Fitting a helical minibinder to an exposed hydrophobic patch

An oily patch on a protein surface poses a problem of shape. Covering nonpolar side chains releases ordered water, but a partner must fit closely to benefit, and any backbone polar groups it covers still need hydrogen bonds. The site here, on a Ferrimonas protein of the polyketide cyclase / dehydrase and lipid transport family, combined such side chains with loop backbone and some positive charge.

The target, possibly one domain of the full protein, had this sequence: MKLAMTHLYSCTTAELFRFFSEPDLITQKYSDIDCDNVRVTALTPDDGGLKLSTKREVESNVPAVLKRLLGARNVAKQAEEWRFDGDHYRCQMTVELVGVPIKITGTQHFAPTDSGCANYVELQLKSALPFIGNKLTRFVCDEIERMANSERDYLQQQQLTRETA

The 76-residue minibinder began as: NKKKKKKKKEKKKEELKFLDEFEEELDEAEDYLEKKLKSLGSGGSKKERRKLEHELFYVRVMKRRIKRIKRIIERQ

Folding the sequences together gives this model.
């Protein structure tokens, strides 16, 4: 199952990237979109890039029976590998929801636009187990999309606040 | 009261149907994983064997959870 999103911002790509690379901004971002126990578990600069790992607890917005099966809250572990190319930023990422047998991989691409920048997000969700679970994958996909859009909304709000400061 | 009872009974039926469908998927996964472990044998990759064993354990745990949750729902 594939998911693609385009998120638009009025800031530069470098300004956007601060919210993906600075531990305090990362932590505040996830905390303000209703994640708990947010931690940056690894941050390793590399020649022309950055490797980053985070961990957070998320409350799932799934049917009650799925909450009973998988838990009402999940630990999300996210690993990101960023490469810098001028004013473009490219990420390869994996997301693990602990105890959920869905593999989530994807990319992010920050590119300048005429009025600011865009983040082009592409995700692929696959069952980690044979024969499991078109319905489960759809629920996870919907939840990941909801969380990604909440992140976009938060970041857009930060641009408005910074513009008035 | 009759409308609330009917809505609660309908929700219960939907939850049990979902659990039945998921249990069927888990049964198929279990059969596949058991077959893969058998065909891998003792001479196969230890890493692949461990991966398949972890997946099979997860499937079996999930099947037990489904059975428990169905009993809870049916008692309501």
């Amino acid at each position: 199952m594939k998911l693609a999103m385009t998120h638009l911002y009025s800031c530069t790509t470098a300004e956007l990237f601060r919210f993906f690379s600075e531990p305090d901004l990362i932590t505040q971002k996830y905390s303000d979109i209703d994640c708990d126990n947010v931690r940056v578990t690894a941050l390793t600069p590399d020649d022309g890039g950055l490797k980053l790992s985070t961990k957070r607890e998320v409350e799932s917005n799934v049917p009650a029976v799925l909450k009973r099966l998988l838990g009402a809250r999940n630990v999300a572990k996210q690993a990101e590998e960023w490469r810098f190319d001028g004013d473009h930023y490219r990420c390869q990422m994996t997301v693990e929801l602990v105890g959920v047998p869905i593999k989530i991989t994807g990319t992010q691409h920050f590119a300048p636009t005429d009025s600011g920048c865009a983040n082009y997000v592409e995700l692929q969700l696959k069952s980690a187990l044979p024969f499991i679970g078109n319905k489960l994958t759809r629920f996870v996909c919907d939840e990941i999309e909801r969380m990604a859009n909440s992140e976009r909304d938060y970041l857009q709000q930060q641009q408005l606040t910074r513009e008035t400061a | 009261n009759k409308k609330k009872k009917k809505k609660k009974k309908e929700k219960k039926k939907e939850e049990l149907k979902f659990l039945d469908e998921f249990e069927e998927e888990l049964d198929e996964a279990e059969d596949y994983l058991e077959k893969k472990l058998k065909s891998l044998g003792s001479g196969g990759s230890k890493k692949e064997r461990r991966k398949l064993e972890h997946e099979l354990f997860y499937v079996r745990v999930m099947k037990r959870r489904i059975k428990r949750i169905k009993r809870i729902i049916e008692r309501q």

On the target, one helical stretch presented V65, L66, R68, L69 and L70, and another presented I132, K135, L136 and F139. Loops supplied G99, P101 and the run of A128, L129, P130 and F131. The binder faced them with two helices.

All structures and binding effects described here were computed, and none was measured. Each mutant was built on and compared with the parent sequence, meaning the best design up to that point. Below, target residues are labelled as such, and all others belong to the binder.

A29S/M62L was expected to improve binding. On the first helix, A29 had rested against target P130 and I132, whereas serine stayed against the proline and hydrogen-bonded to its backbone. On the second helix, leucine at 62 kept methionine's contact with target L69 but gave up target L70. Elsewhere, F22 reached target L136 and V59 reached target L129. A small hydroxyl plausibly suited the exposed loop backbone, though neither swap was tested alone. Both entered the parent sequence.

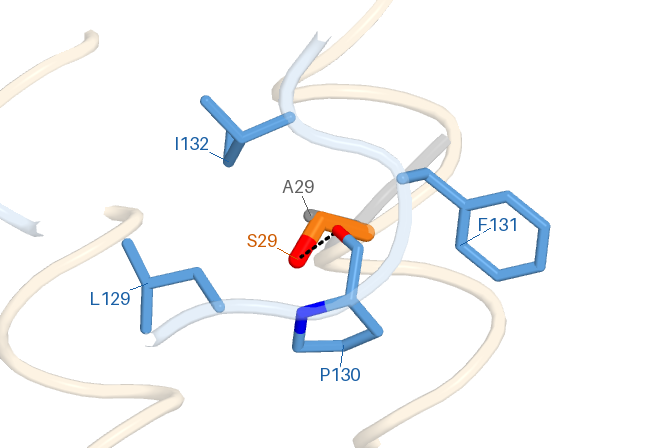
A29S is shown beside target L129, P130, F131 and I132, with the old side chain gray, the new one orange and target residues blue. Here and below, any dashes link polar atoms that lie close in one sampled model; the description keeps to bonds found in a majority of the models.

Following E25T/E28M, predicted binding to the target was reduced. Threonine at 25, on the first helix, kept target I132 and added target F131, but lacked glutamate's hydrogen bond to the backbone of target G133. Methionine at 28 lay against target F131 as glutamate had, and L26 slipped off target I132. The added contact may not have repaid those losses, and the parent sequence was retained.

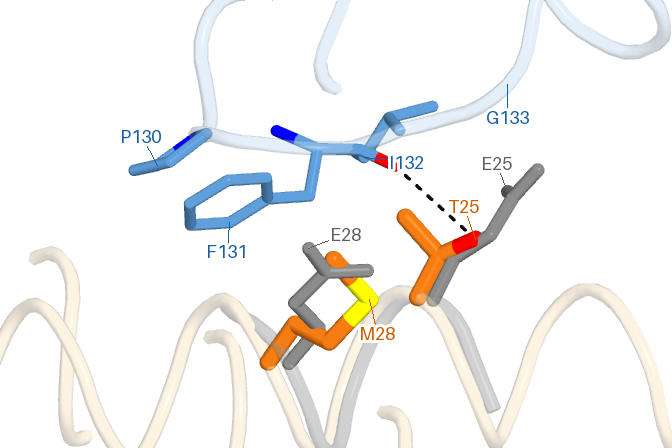
E25T and E28M are shown with target P130, F131, I132 and G133.

My read on E28M/I69L was probably no real difference in predicted affinity. Position 28 again touched target F131 with either side chain. On the second helix, leucine at 69 kept target R68 but lost isoleucine's contact with target L69, while F22 drew away from target L136. These modest shifts apparently mattered little in sum, and neither swap was kept.

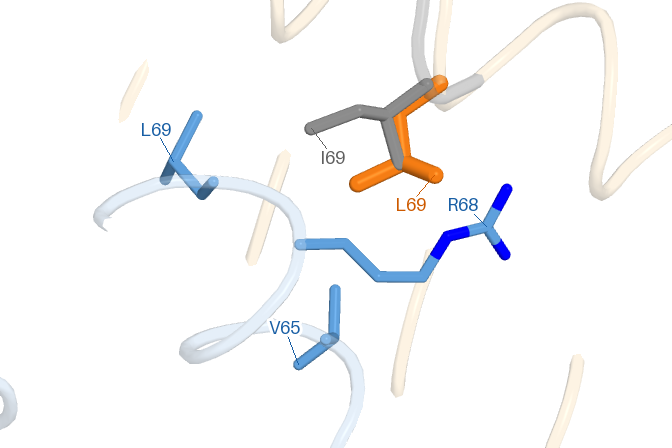
Binder swap I69L is shown near target V65, R68 and L69.

F18I/Y58F was expected to leave binding about as it was. At 18, on the first helix, isoleucine retained target L66 and traded target K135 for target V65. At 58, on the second, removing the hydroxyl ended a hydrogen bond to the backbone of target G99, but the ring still covered target G99, P101 and L129 and added target V100. That bond was perhaps dispensable, or its loss was offset. The parent sequence stood.

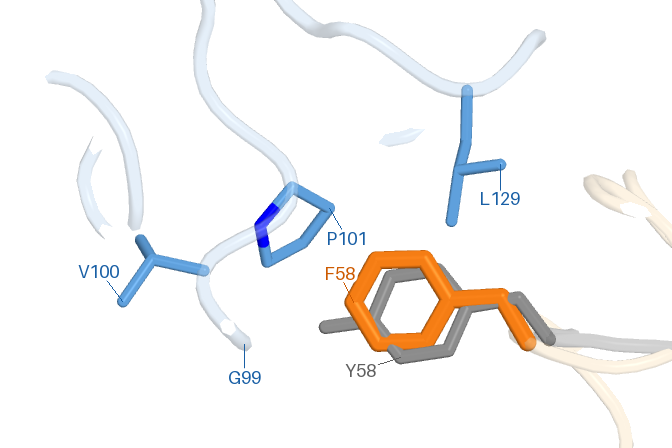
Y58F is shown with target G99, V100, P101 and L129.

Following L19G/V59Y, predicted binding was sharply reduced. L19 on the first helix had touched target V65, and V59 on the second had touched target L129. The mutant could not be placed reliably on the target, so its contacts were unknown. Glycine tends to destabilize helices, and tyrosine needs much more room than valine, so either could have contributed. Both were discarded.

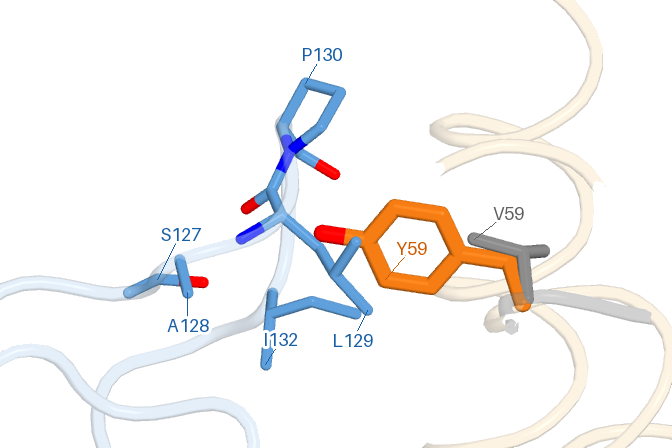
V59Y, laid onto the parent sequence's pose, is shown with target S127, A128, L129, P130 and I132.

For F18I/F22W, my read was a probable gain in modelled affinity. I18 again met target V65 and L66 in place of target L66 and K135. One helical turn along, F22 had touched target L69, I132 and L136, and tryptophan extended that reach to target L66, L70, K135 and F139. The larger indole thus spanned both helical stretches of the site. This bridging was a plausible explanation, since F18I had earlier appeared in a neutral mutant, but F22W was not tested alone.

The surroundings adjusted too. S29 gained a hydrogen bond to the backbone of target I132 while easing off its packing against target P130, L62 reached target L70, and E25 exchanged its bond to target G133 for contact with target K135. E21 lost its salt bridge to that lysine. Both swaps were carried forward.

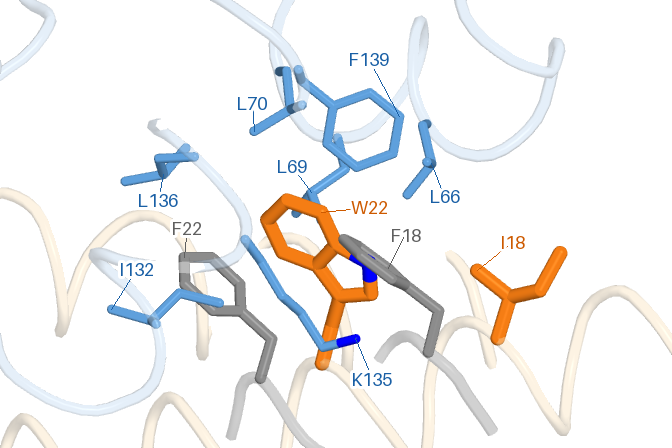
F22W and F18I are shown with target L66, L69, L70, I132, K135, L136 and F139.

L19Y/L33H was expected to weaken binding greatly. These first-helix leucines had met target V65 and L129 respectively, at opposite ends of the site, and no trustworthy complex emerged once they were replaced. Rigid, more polar rings may have fitted poorly against those aliphatic side chains. The mutant was set aside.

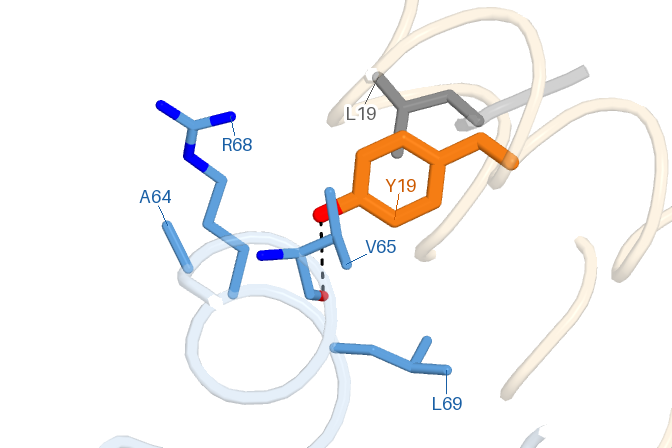
L19Y is shown near target A64, V65, R68 and L69.

Following L26F/E28V/R65Y/I72T, computed binding fell steeply. In the parent sequence, L26 had touched target I132 and E28 target F131. On the second helix, R65 had hydrogen-bonded to the backbone of target L69, while I72 only grazed target R68. With four swaps and no dependable bound structure, the cause could not be located, and none was adopted.

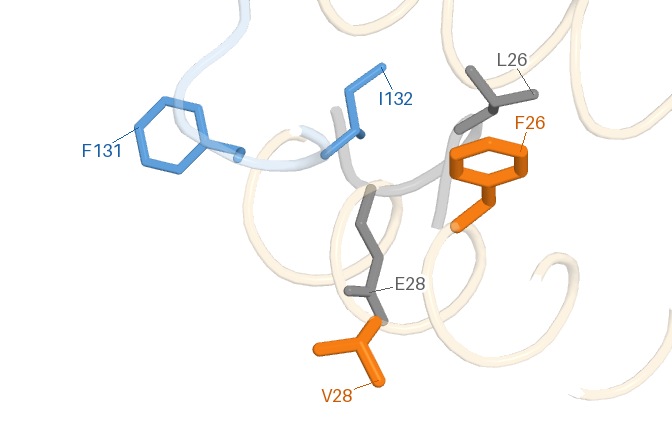
L26F and E28V are shown beside target F131 and I132.

I read E25W/R65Q as probably a large loss in predicted affinity. E25 had lain against target F131, I132 and K135, and R65 had reached the backbone of target L69. The mutant's placement was too uncertain to reveal new contacts. Tryptophan might have crowded the target loop, or the shorter, uncharged glutamine might have been a poor substitute for arginine. The parent sequence was unchanged.

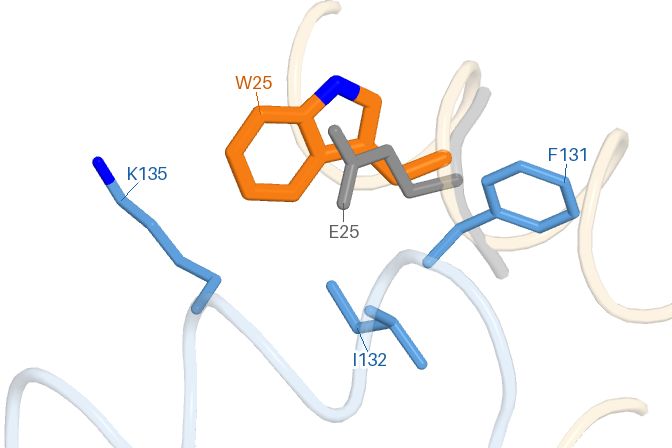
E25W is shown with target F131, I132 and K135.

L26T/Y32W/L62T/R65K was expected to weaken binding severely. L26 had covered target I132, Y32 on the first helix target P130, and L62 target L69 and L70, while R65 supplied its backbone hydrogen bond. No convincing bound arrangement was found for the mutant. Threonine offers less nonpolar surface than leucine and favors helices less, which could have hurt, although the other swaps remained suspects. All four were dropped.

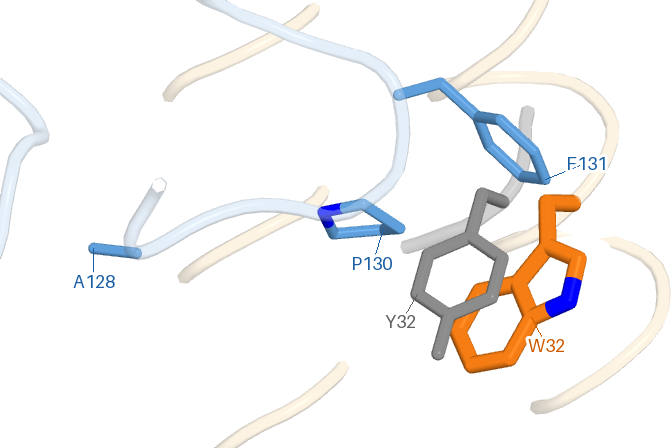
Y32W is shown near target A128, P130 and F131.

Following E25T/I66L, predicted binding was enhanced. Threonine touched target F131, I132 and K135 just as glutamate had, and leucine at 66, on the second helix, kept isoleucine's contact with target L69. L33 gained target P130, but the contacts otherwise explained little. E25T had earlier been part of a losing pair, with a different partner and at a time when E25 still had a hydrogen bond to lose, so context may have mattered. This mutant became the parent sequence.

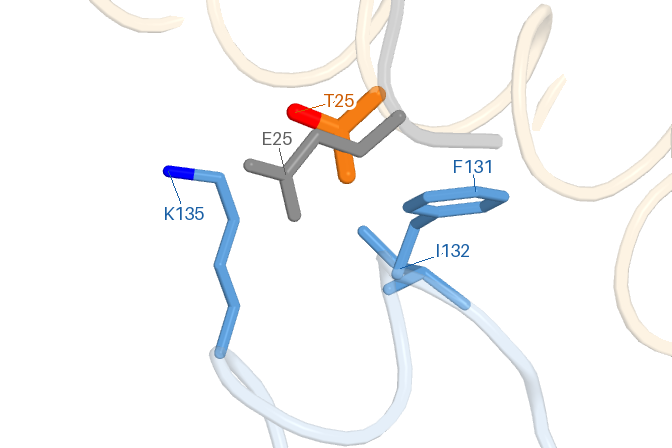
E25T is shown beside target F131, I132 and K135.

My read on T25H/R65Y was probably a major loss in computed affinity. Histidine kept target I132 and K135 but lost target F131, and tyrosine merely brushed target L69, where arginine had bonded to the backbone. S29 no longer packed against target I132, nor Y58 against target L136. E21 regained its salt bridge to target K135, apparently too little to offset looser contact along both helices. Neither swap was retained.

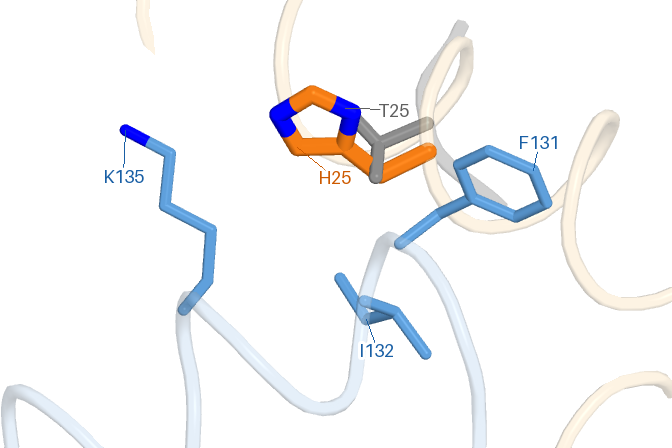
T25H is shown with target F131, I132 and K135.

I18L/L33I was expected to leave binding essentially unchanged. Leucine at 18 held target L66 and shifted from target V65 to target P63, while position 33 stayed on target P130. Exchanging these isomers preserves size and hydrophobicity, which may be why the pair was tolerated. The parent sequence kept I18 and L33.

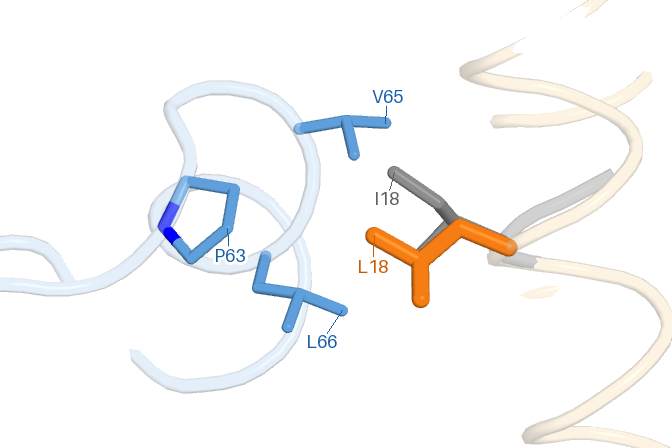
I18L is shown near target P63, V65 and L66.

Following Y32E/K36R/E55N/I69L, modelled binding was enhanced. Glutamate at 32 lay against target P130 and F131 as tyrosine had. Farther along the first helix, arginine at 36 skimmed target A128 and P130, where lysine had made no lasting contact. On the second helix, asparagine at 55 kept target L129 but released target A128, and leucine at 69 preserved contact with target R68 and L69. R65 lost its backbone hydrogen bond. These contacts did not account for the gain, which might have involved charge balance or helix stability. All four swaps joined the parent sequence.

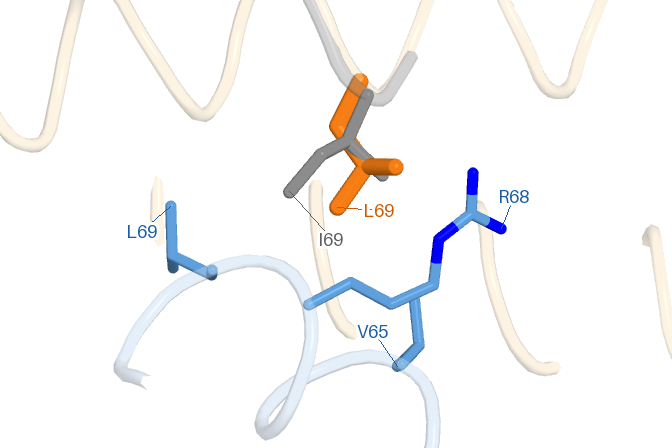
Binder swap I69L is shown with target V65, R68 and L69.

For W22V/T25D, my read was probably a steep loss in predicted affinity. Where tryptophan had spanned the site, valine scarcely reached target L66 and L69. Aspartate at 25 kept target I132 and bonded to the backbone of target G133, but left target F131 and K135. S29 lost its bond to target I132, Y58 left target L136, and L62 left target L69. A new hydrogen bond seemingly could not make up for a hollowed hydrophobic center, and the mutant was discarded.

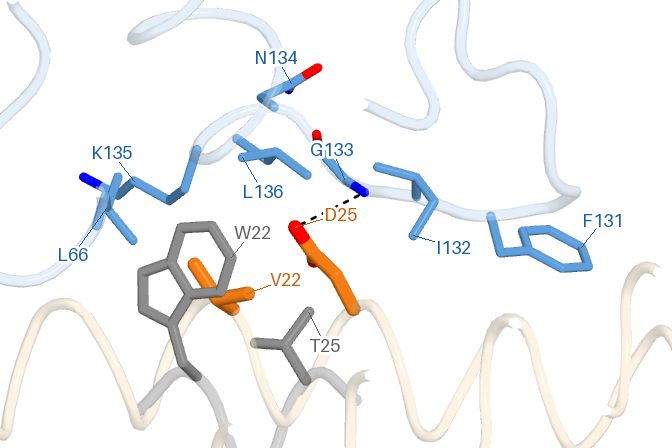
W22V and T25D are shown with target L66 and the stretch from F131 to L136.

W22F/E32M/N55V/Y58W was expected to weaken binding greatly. Phenylalanine at 22 held target L66, L69 and L70 but no longer bridged to the other helical stretch. Tryptophan at 58 only grazed target G99, whereas tyrosine had covered target P101, L129 and L136. M32 lost target F131, and V55 moved from target L129 to target A128. T25 and L26 also shed contacts, although E21 recovered its salt bridge and S29 met target L129. Poorer aromatic fit was a reasonable but unisolated explanation. The parent sequence stayed in place.

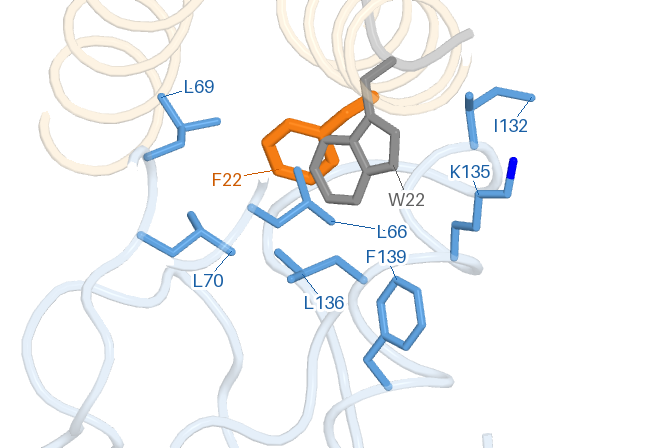
W22F is shown among target L66, L69, L70, I132, K135, L136 and F139.

Following E15V/S29E/R36E/Y58F, predicted binding was much reduced. Position 15, on the first helix, still touched target V65. Glutamate at 29 lay against target L129, F131 and I132 and bonded to the backbone of the latter two, replacing serine's bonds to target P130 and I132. E36 lost arginine's light touch on the loop, and F58 lost target L136. Although L33 gained target L129, W22 left target I132 and F139, and E32 left target P130. The longer side chain at 29 may have disturbed neighboring packing, though any of the swaps could have contributed. None was kept.

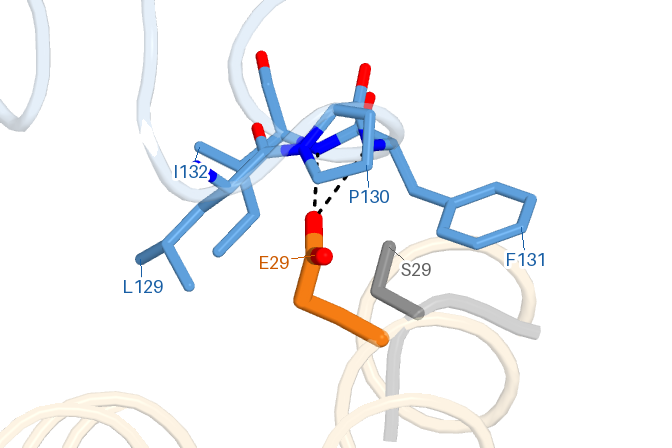
S29E is shown beside target L129, P130, F131 and I132.

The best design overall combined A29S/M62L, F18I/F22W, E25T/I66L and Y32E/K36R/E55N/I69L. It was predicted to bind far better than the starting design, with a confidently modelled interface.

Its sequence was: NKKKKKKKKEKKKEELKILDEWEETLDESEDELEKRLKSLGSGGSKKERRKLEHNLFYVRVLKRRLKRLKRIIERQ

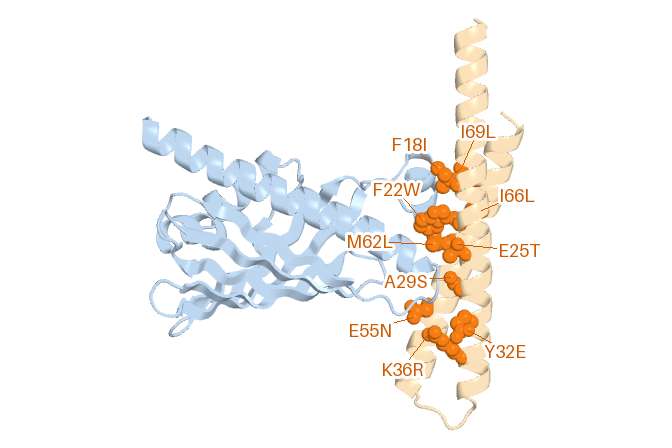
The whole final complex is shown with the target pale blue, the binder pale orange and side chains that differ from the start as orange spheres.

Because swaps always came in groups, the preferences of single positions remained inferences. The predictions favored a large aromatic at the center, with W22 bridging the target's two helical stretches. Around it they favored aliphatic side chains: isoleucine or leucine at 18 and leucine at 19 near target V65 and L66, leucine at 26 on target I132, and leucines at 62, 66 and 69 around target L69. Along the target loops, they favored a compact T25, a small S29 able to bond to backbone, leucine or isoleucine at 33, and a tyrosine-sized ring at 58 over target P101 and L129. Edge positions 15, 28, 32 and 55 could remain polar.

The predictions disfavored mutants that shrank W22, put rings or aspartate at 25, lengthened S29 to glutamate, enlarged 58 or 59, or replaced the leucines at 19, 26 or 62. Every mutant that replaced R65 also fared badly, although the best design lacked its hydrogen bond. Above all, they favored continuous nonpolar coverage of the patch, whose loss was not rescued by an added salt bridge or hydrogen bond.